# Substitutions in a nanobody modelled against ribosomal protein bL21

The starting design was a 123-residue nanobody, modelled with its CDR3 loop lying alongside a strand of bL21, a protein of the bacterial large ribosomal subunit.

Target sequence: MYAVVKTGGKEYKISKGDLVRVEKLEGKVGDQVTLSDVLMVSDEGQVQVGTPFLANTMITGEIVQEIKGKKVLTYKMKRRKNYRRFKGHRQTYTYLKVNDIQTGTME

Starting design: EVQLLESGGGEVQPGGSLRLSCAASGFTFSDYKMSWYRQAPGKQREWVSTIYPSGSTMYAESVKGRFTISRDNAKNTLYLQMSSLRAEDTAVYYCATQIRLSDRASGVRKIYWGQGTLVTVKP

Co-folded model of the target and the binder:
Amino acid sequence: MYAVVKTGGKEYKISKGDLVRVEKLEGKVGDQVTLSDVLMVSDEGQVQVGTPFLANTMITGEIVQEIKGKKVLTYKMKRRKNYRRFKGHRQTYTYLKVNDIQTGTME
Amino acid sequence: EVQLLESGGGEVQPGGSLRLSCAASGFTFSDYKMSWYRQAPGKQREWVSTIYPSGSTMYAESVKGRFTISRDNAKNTLYLQMSSLRAEDTAVYYCATQIRLSDRASGVRKIYWGQGTLVTVKP
Repeated sequence: MYAVVKTGGKEYKISKGDLVRVEKLEGKVGDQVTLSDVLMVSDEGQVQVGTPFLANTMITGEIVQEIKGKKVLTYKMKRRKNYRRFKGHRQTYTYLKVNDIQTGTME
Repeated sequence: EVQLLESGGGEVQPGGSLRLSCAASGFTFSDYKMSWYRQAPGKQREWVSTIYPSGSTMYAESVKGRFTISRDNAKNTLYLQMSSLRAEDTAVYYCATQIRLSDRASGVRKIYWGQGTLVTVKP
């Protein structure tokens, strides 16, 4: 069983037990969270697709870490040679442990 | 801060009825969807029903037609009217809400649970 969720403008394929790196979330390590924007769920080939989201699906997880991402250097090479400019910035990410994926239809 | 307190659980005969209540505080109740979940002994917690701020409702297939979720925004109270109860409905029932972590964190919400109220359907 897996689901596709949307958060921070990006889509993630997740399964129970996954550690998922997402865009920074407000919240503390240890917070229990849900992923509410579930685009689809696939269970043994049975696919449910939201319009746009599945309202009867609960995906639970826990914030386990917040980290600064790798320093990203933006290298601009202009047509004039010998012009070099480095811009550094860090993106902050949140690691979520996916604890469960539950749907409204129970087996 | 956020507090959810369930009540109304008890013992009931098969085919009987119960009404569960959940008193909510610490957030703007009318702005958030509210849900009922249940957990039977030895099983995972499962979704039962949700009511949205609009008044729209959704139900798990196993309870559709037997349970009715409602809310009273003036009293900050969530309800679950259960009827035609079966032994399979025996569980601890939880009130829950999901509150946005921020305006920009759409799609990820912090879940808050009550302590639960036990419903036992005697054989």

All structures and outcomes here were computed, and none was confirmed by experiment. Residues are numbered sequentially along each chain, not by an antibody scheme.

Binder residues Gly107, Arg109 and Ile111 made backbone hydrogen bonds with target Ser36, Thr34 and Gln32, respectively. Binder Leu101 and Ser102 met the neighbouring target loop, and binder Lys110 paired with target Asp31. Outside CDR3, binder Trp47 touched target Gly104, and binder Met58 touched target Ala55. Each mutant was made from and compared with the working design, meaning the best design up to that point.

## Glycine in place of Ser102

Binder Ser102 rested against target Glu26. With glycine there, predicted affinity came out about even with the working design, which kept its serine. Glycine only grazed Glu26, while binder Met58 gained contact with target Gly104. The serine side chain apparently contributed little.

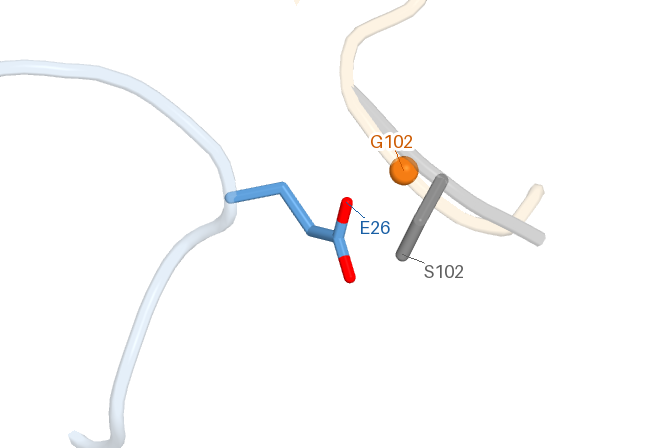
Glycine (orange) in place of Ser102 (gray), with target Glu26 (blue). Each close-up shows one of several predicted models, with close polar atoms joined by dashes; some don't hold up in repeat predictions, and the text doesn't count them.

## Glutamine in place of Leu101

Binder Leu101 lay against target loop residues Leu25, Glu26 and Gly27. The glutamine mutant was predicted to bind far less avidly than the working design and was set aside. It had no reliable pose to inspect, but a polar amide may be costly to bury where leucine had fitted.

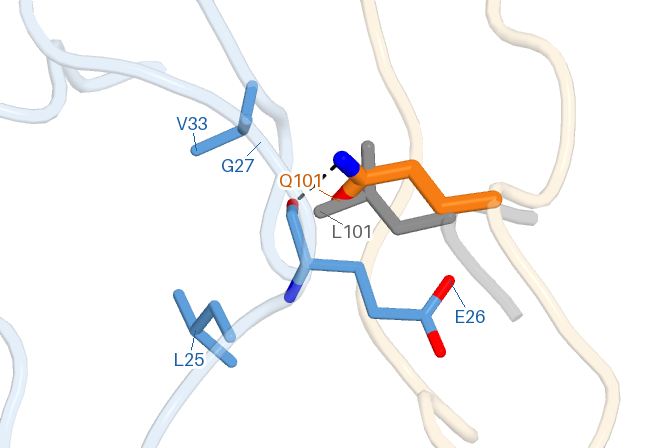
Glutamine in place of Leu101, with target Leu25, Glu26, Gly27 and Val33.

## Serine in place of Lys110

Binder Lys110 leaned on target Asp31 and formed a salt bridge with it. Substituting serine yielded a far looser binder in the prediction, so lysine stayed. The mutant could not be placed with confidence. Short and uncharged, serine presumably could not replace the charge pairing.

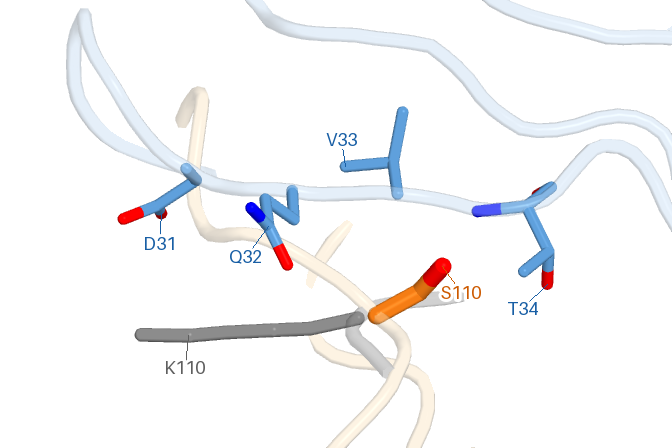
Serine in place of Lys110, laid onto the earlier design's pose, with target Asp31, Gln32, Val33 and Thr34.

## Serine in place of Ala105

Ala105, in CDR3, had no consistent contact with the target. The serine mutant looked like a better binder in the model and became the working design. Serine made no lasting contact either, so the contacts did not explain the gain.

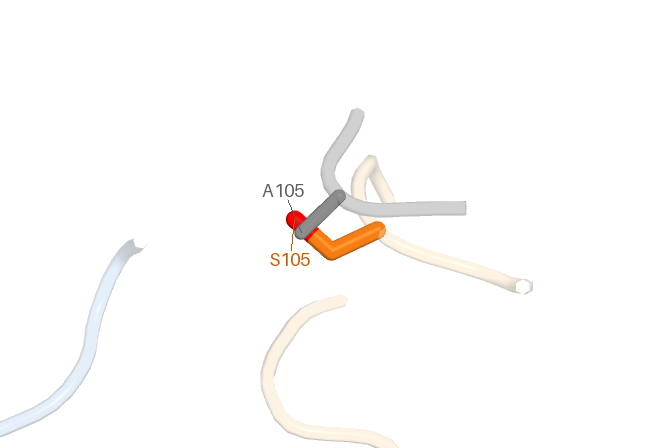
Serine in place of Ala105, with no target residue close enough to draw.

## Leucine in place of Lys110

This substitution put a hydrophobic side chain where binder Lys110 paired with target Asp31. Following it, the nanobody was expected to bind far less tightly, and lysine was retained. Leucine still touched Asp31 but made no salt bridge. Together with the serine mutant at this position, that suggested the charge mattered more than contact alone.

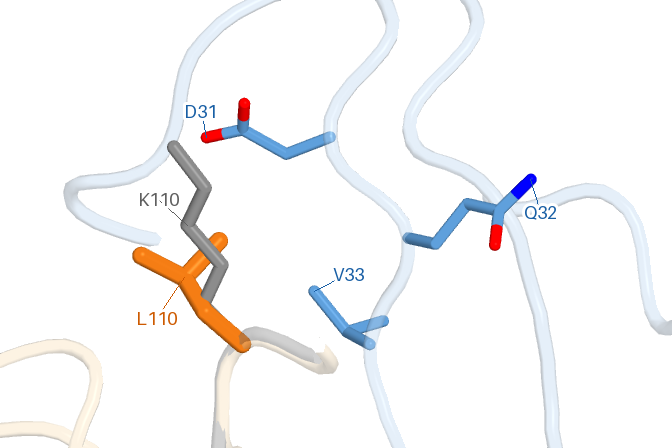
Leucine in place of Lys110, with target Asp31, Gln32 and Val33.

## Glycine in place of Gln98

Gln98, in CDR3, sat against target Thr34 and hydrogen-bonded to it. The glycine mutant's computed affinity came out roughly level with the working design, which was kept. Glycine had no steady partner, and binder Trp47 and Lys64 lost touch with target Gly104 and Thr105, respectively. Those contacts seemed dispensable in this setting.

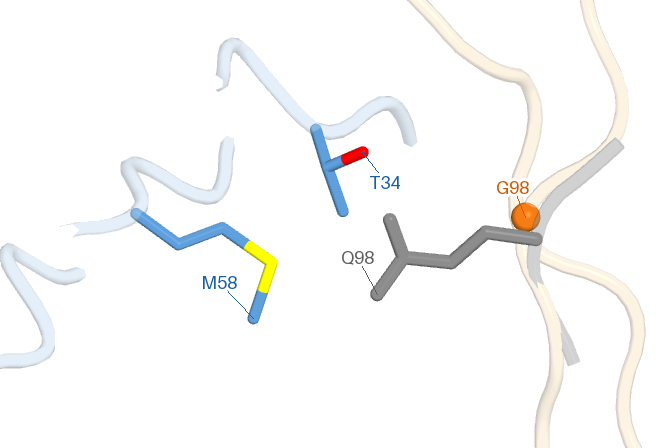
Glycine in place of Gln98, with target Thr34 and target Met58.

## Serine in place of Leu101

In the working design, binder Leu101 now rested on target Gly27. With serine there, the nanobody was predicted to bind far less avidly, so leucine remained. No trustworthy pose emerged. Two polar replacements of different sizes had fared badly, suggesting that this target loop favored a nonpolar partner.

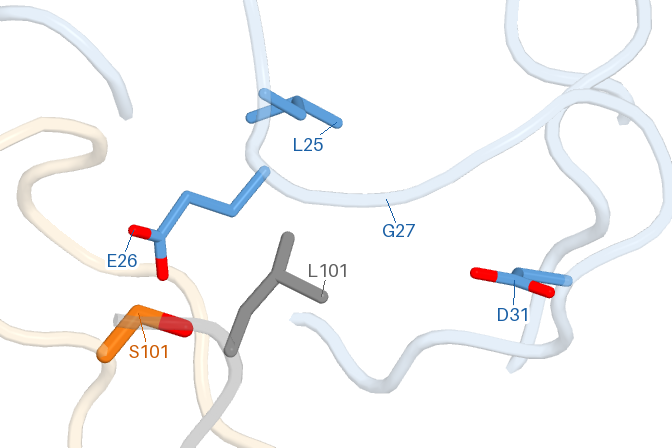
Serine in place of Leu101, with target Leu25, Glu26, Gly27 and Asp31.

## Tyrosine in place of Arg109

Binder Arg109 met target Thr34 backbone to backbone. Tyrosine yielded a binder modelled as about equivalent to the working design and was not adopted. The backbone bond survived, probably because it needed no particular side chain. Elsewhere, binder Arg104 gained a salt bridge with target Glu26, and binder Gly107 lost a hydrogen bond to target Ser36.

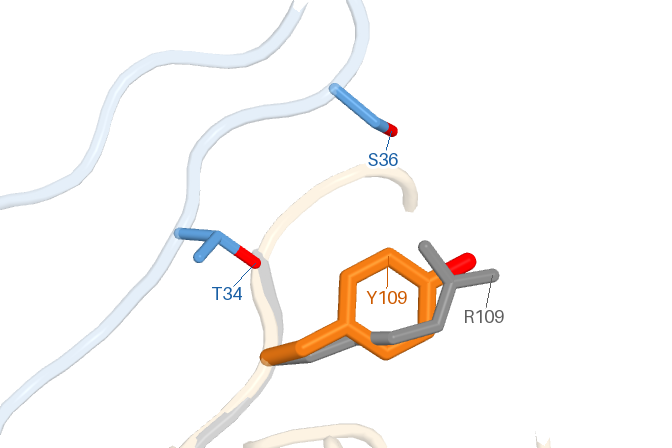
Tyrosine in place of Arg109, with target Thr34 and Ser36.

## Proline in place of Ser106

Ser106, in CDR3, had no regular partner on the target. The proline mutant looked like a better binder in the prediction and was carried forward, along with Ser105. Proline also stayed out of steady contact, leaving the gain unexplained by the interface. Its ring restricts the backbone and may have steadied the loop just before the strand-pairing segment.

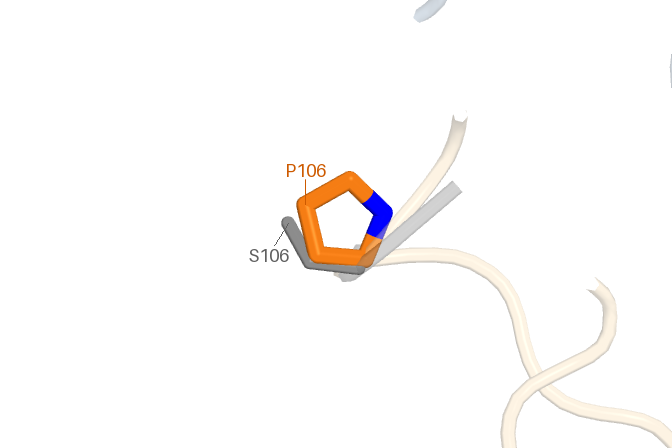
Proline in place of Ser106, with no target residue near enough to show.

## Arginine in place of Met58

Binder Met58, in CDR2, by now nestled against target Asn56, Gly104, Thr105 and Met106. Following substitution with arginine, the nanobody was expected to bind less tightly, and methionine was kept. Arginine held no steady contact. Binder Trp47 also parted from target Gln102 and Gly104, and binder Thr57 lost its backbone bond with target Glu107. A charged group probably suited this uncharged patch poorly and unsettled its neighbours.

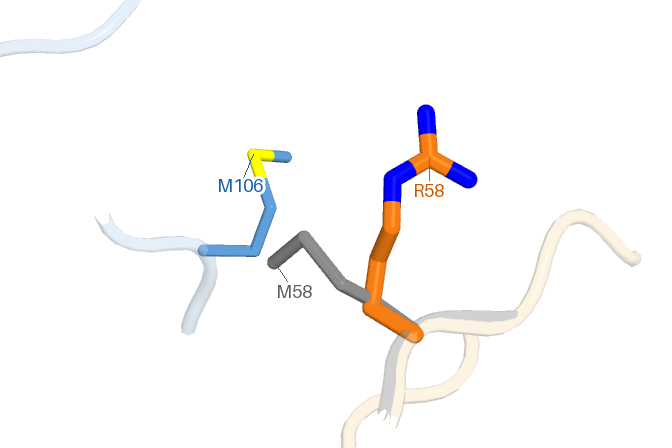
Arginine in place of binder Met58, with the old binder laid onto the new pose and target Met106 drawn.

## Isoleucine in place of Lys33

Lys33, in CDR1, only brushed the target's Met58. The isoleucine mutant's predicted affinity came out ahead, making it the working design. Isoleucine touched that methionine just as lightly, but binder Gln98 now settled against it, while binder Trp113 lost a hydrogen bond to target Gln32. Removing a charge beside a hydrophobic side chain may have helped.

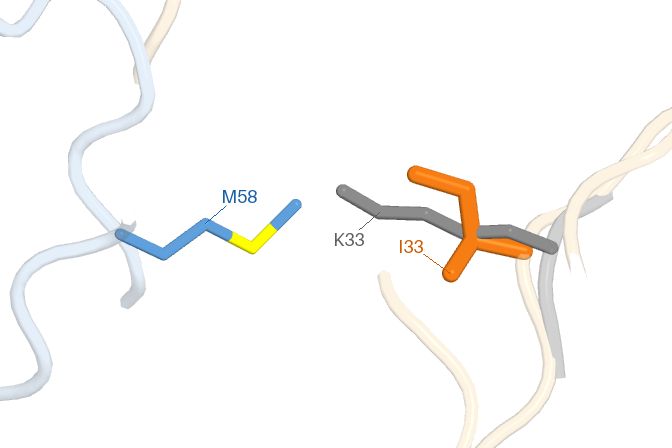
Isoleucine in place of Lys33, with target Met58.

## Glycine in place of Ser102, in the new background

Binder Ser102 now hydrogen-bonded to target Glu26 as well as touching it. The glycine mutant was predicted to bind about as well as the working design, which stood unchanged. Glycine scarcely reached Glu26, and binder Val108 lost contact with target Leu35. However, binder Arg104 and Ser105 gained hydrogen bonds to Glu26, perhaps compensating.

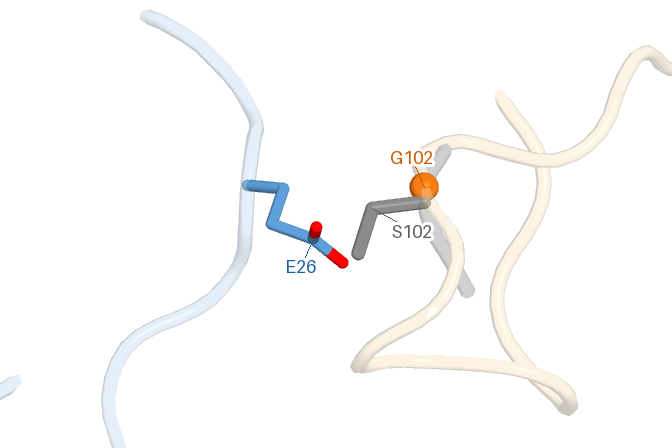
Glycine in place of Ser102, with target Glu26.

## Asparagine in place of Ser56

Ser56, in CDR2, made glancing contact with target Met106 and Glu107. Asparagine yielded a binder of similar computed affinity and was not carried forward. The larger side chain lay more fully against Met106, apparently to little benefit.

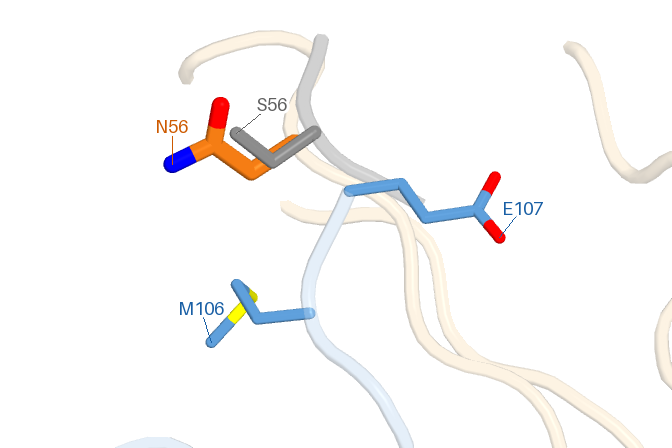
Asparagine in place of Ser56, with target Met106 and Glu107.

## Serine in place of Gly107

Binder Gly107 hydrogen-bonded through its backbone to target Ser36. In the model, the serine mutant looked like neither a better nor a worse binder, so glycine stayed. Serine preserved that bonding and added packing and a hydrogen bond with target Asp37, while binder Val108 slipped from target Leu35. The gain and loss may have cancelled.

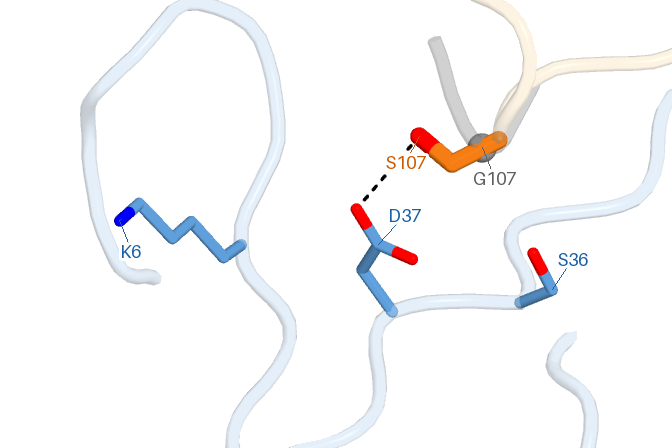
Serine in place of Gly107, with target Lys6, Ser36 and Asp37.

## Proline in place of Asp103

Asp103, in CDR3, made no persistent target contact. Following substitution with proline, the nanobody was expected to bind about as tightly as the working design, which kept aspartate. Proline found no partner either, and any stiffening it brought seemed not to help here.

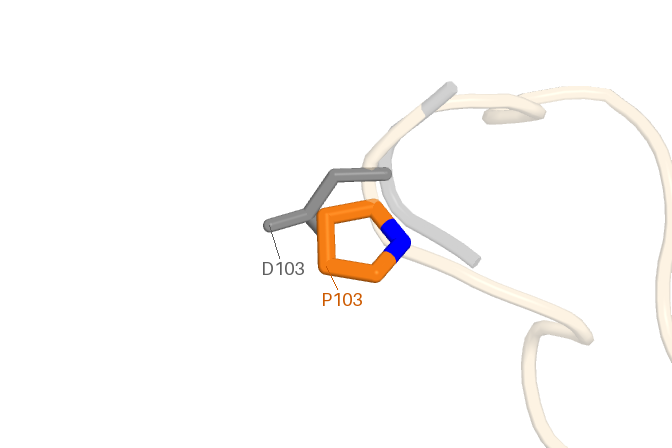
Proline in place of Asp103, with no target residue close enough to draw.

## Tyrosine in place of Arg109, in the new background

Binder Arg109 still shared a backbone hydrogen bond with target Thr34. The tyrosine mutant's predicted affinity came out about even, and arginine remained. The bond persisted, although binder Gln98 lost contact with target Met58. Position 109 again appeared to work mainly through its backbone.

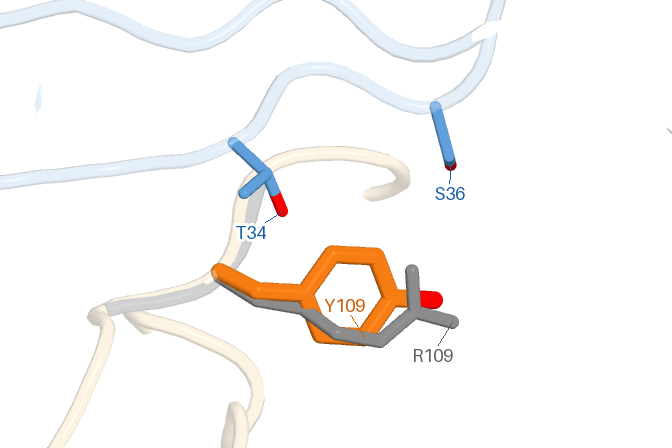
Tyrosine in place of Arg109, with target Thr34 and Ser36.

## The best design and what the predictions favored

The best design of the series carried isoleucine in place of Lys33, serine in place of Ala105 and proline in place of Ser106. It was predicted to bind far better than the start, with a confidently modelled interface.

Final design: EVQLLESGGGEVQPGGSLRLSCAASGFTFSDYIMSWYRQAPGKQREWVSTIYPSGSTMYAESVKGRFTISRDNAKNTLYLQMSSLRAEDTAVYYCATQIRLSDRSPGVRKIYWGQGTLVTVKP

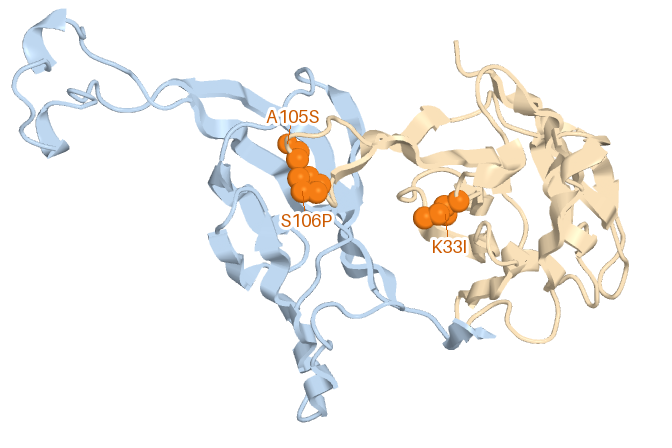
The whole final complex, with the target pale blue, the binder pale orange and side chains that differ from the start as orange spheres.

The predictions favored a CDR3 whose backbone, at positions 107, 109 and 111, paired with target Ser36, Thr34 and Gln32, with hydrophobic Val108 and Ile111 of the binder packed alongside. Of the binder side chains tested, two mattered most: nonpolar Leu101 against the target loop around Gly27, and positively charged Lys110 opposite target Asp31. In a second patch, binder Met58 and Trp47 lay against the target's C-terminal stretch, where uncharged methionine was preferred to arginine.

At the margins of the interface, the predictions favored isoleucine at binder position 33, serine at 105 and proline at 106, although none made much direct contact. Binder positions 56, 98, 102, 103, 107 and 109 tolerated the substitutions tried, and extra contacts alone did not ensure a gain. The changes to avoid in the binder were a polar residue at 101, loss of the positive charge at 110 and arginine at 58.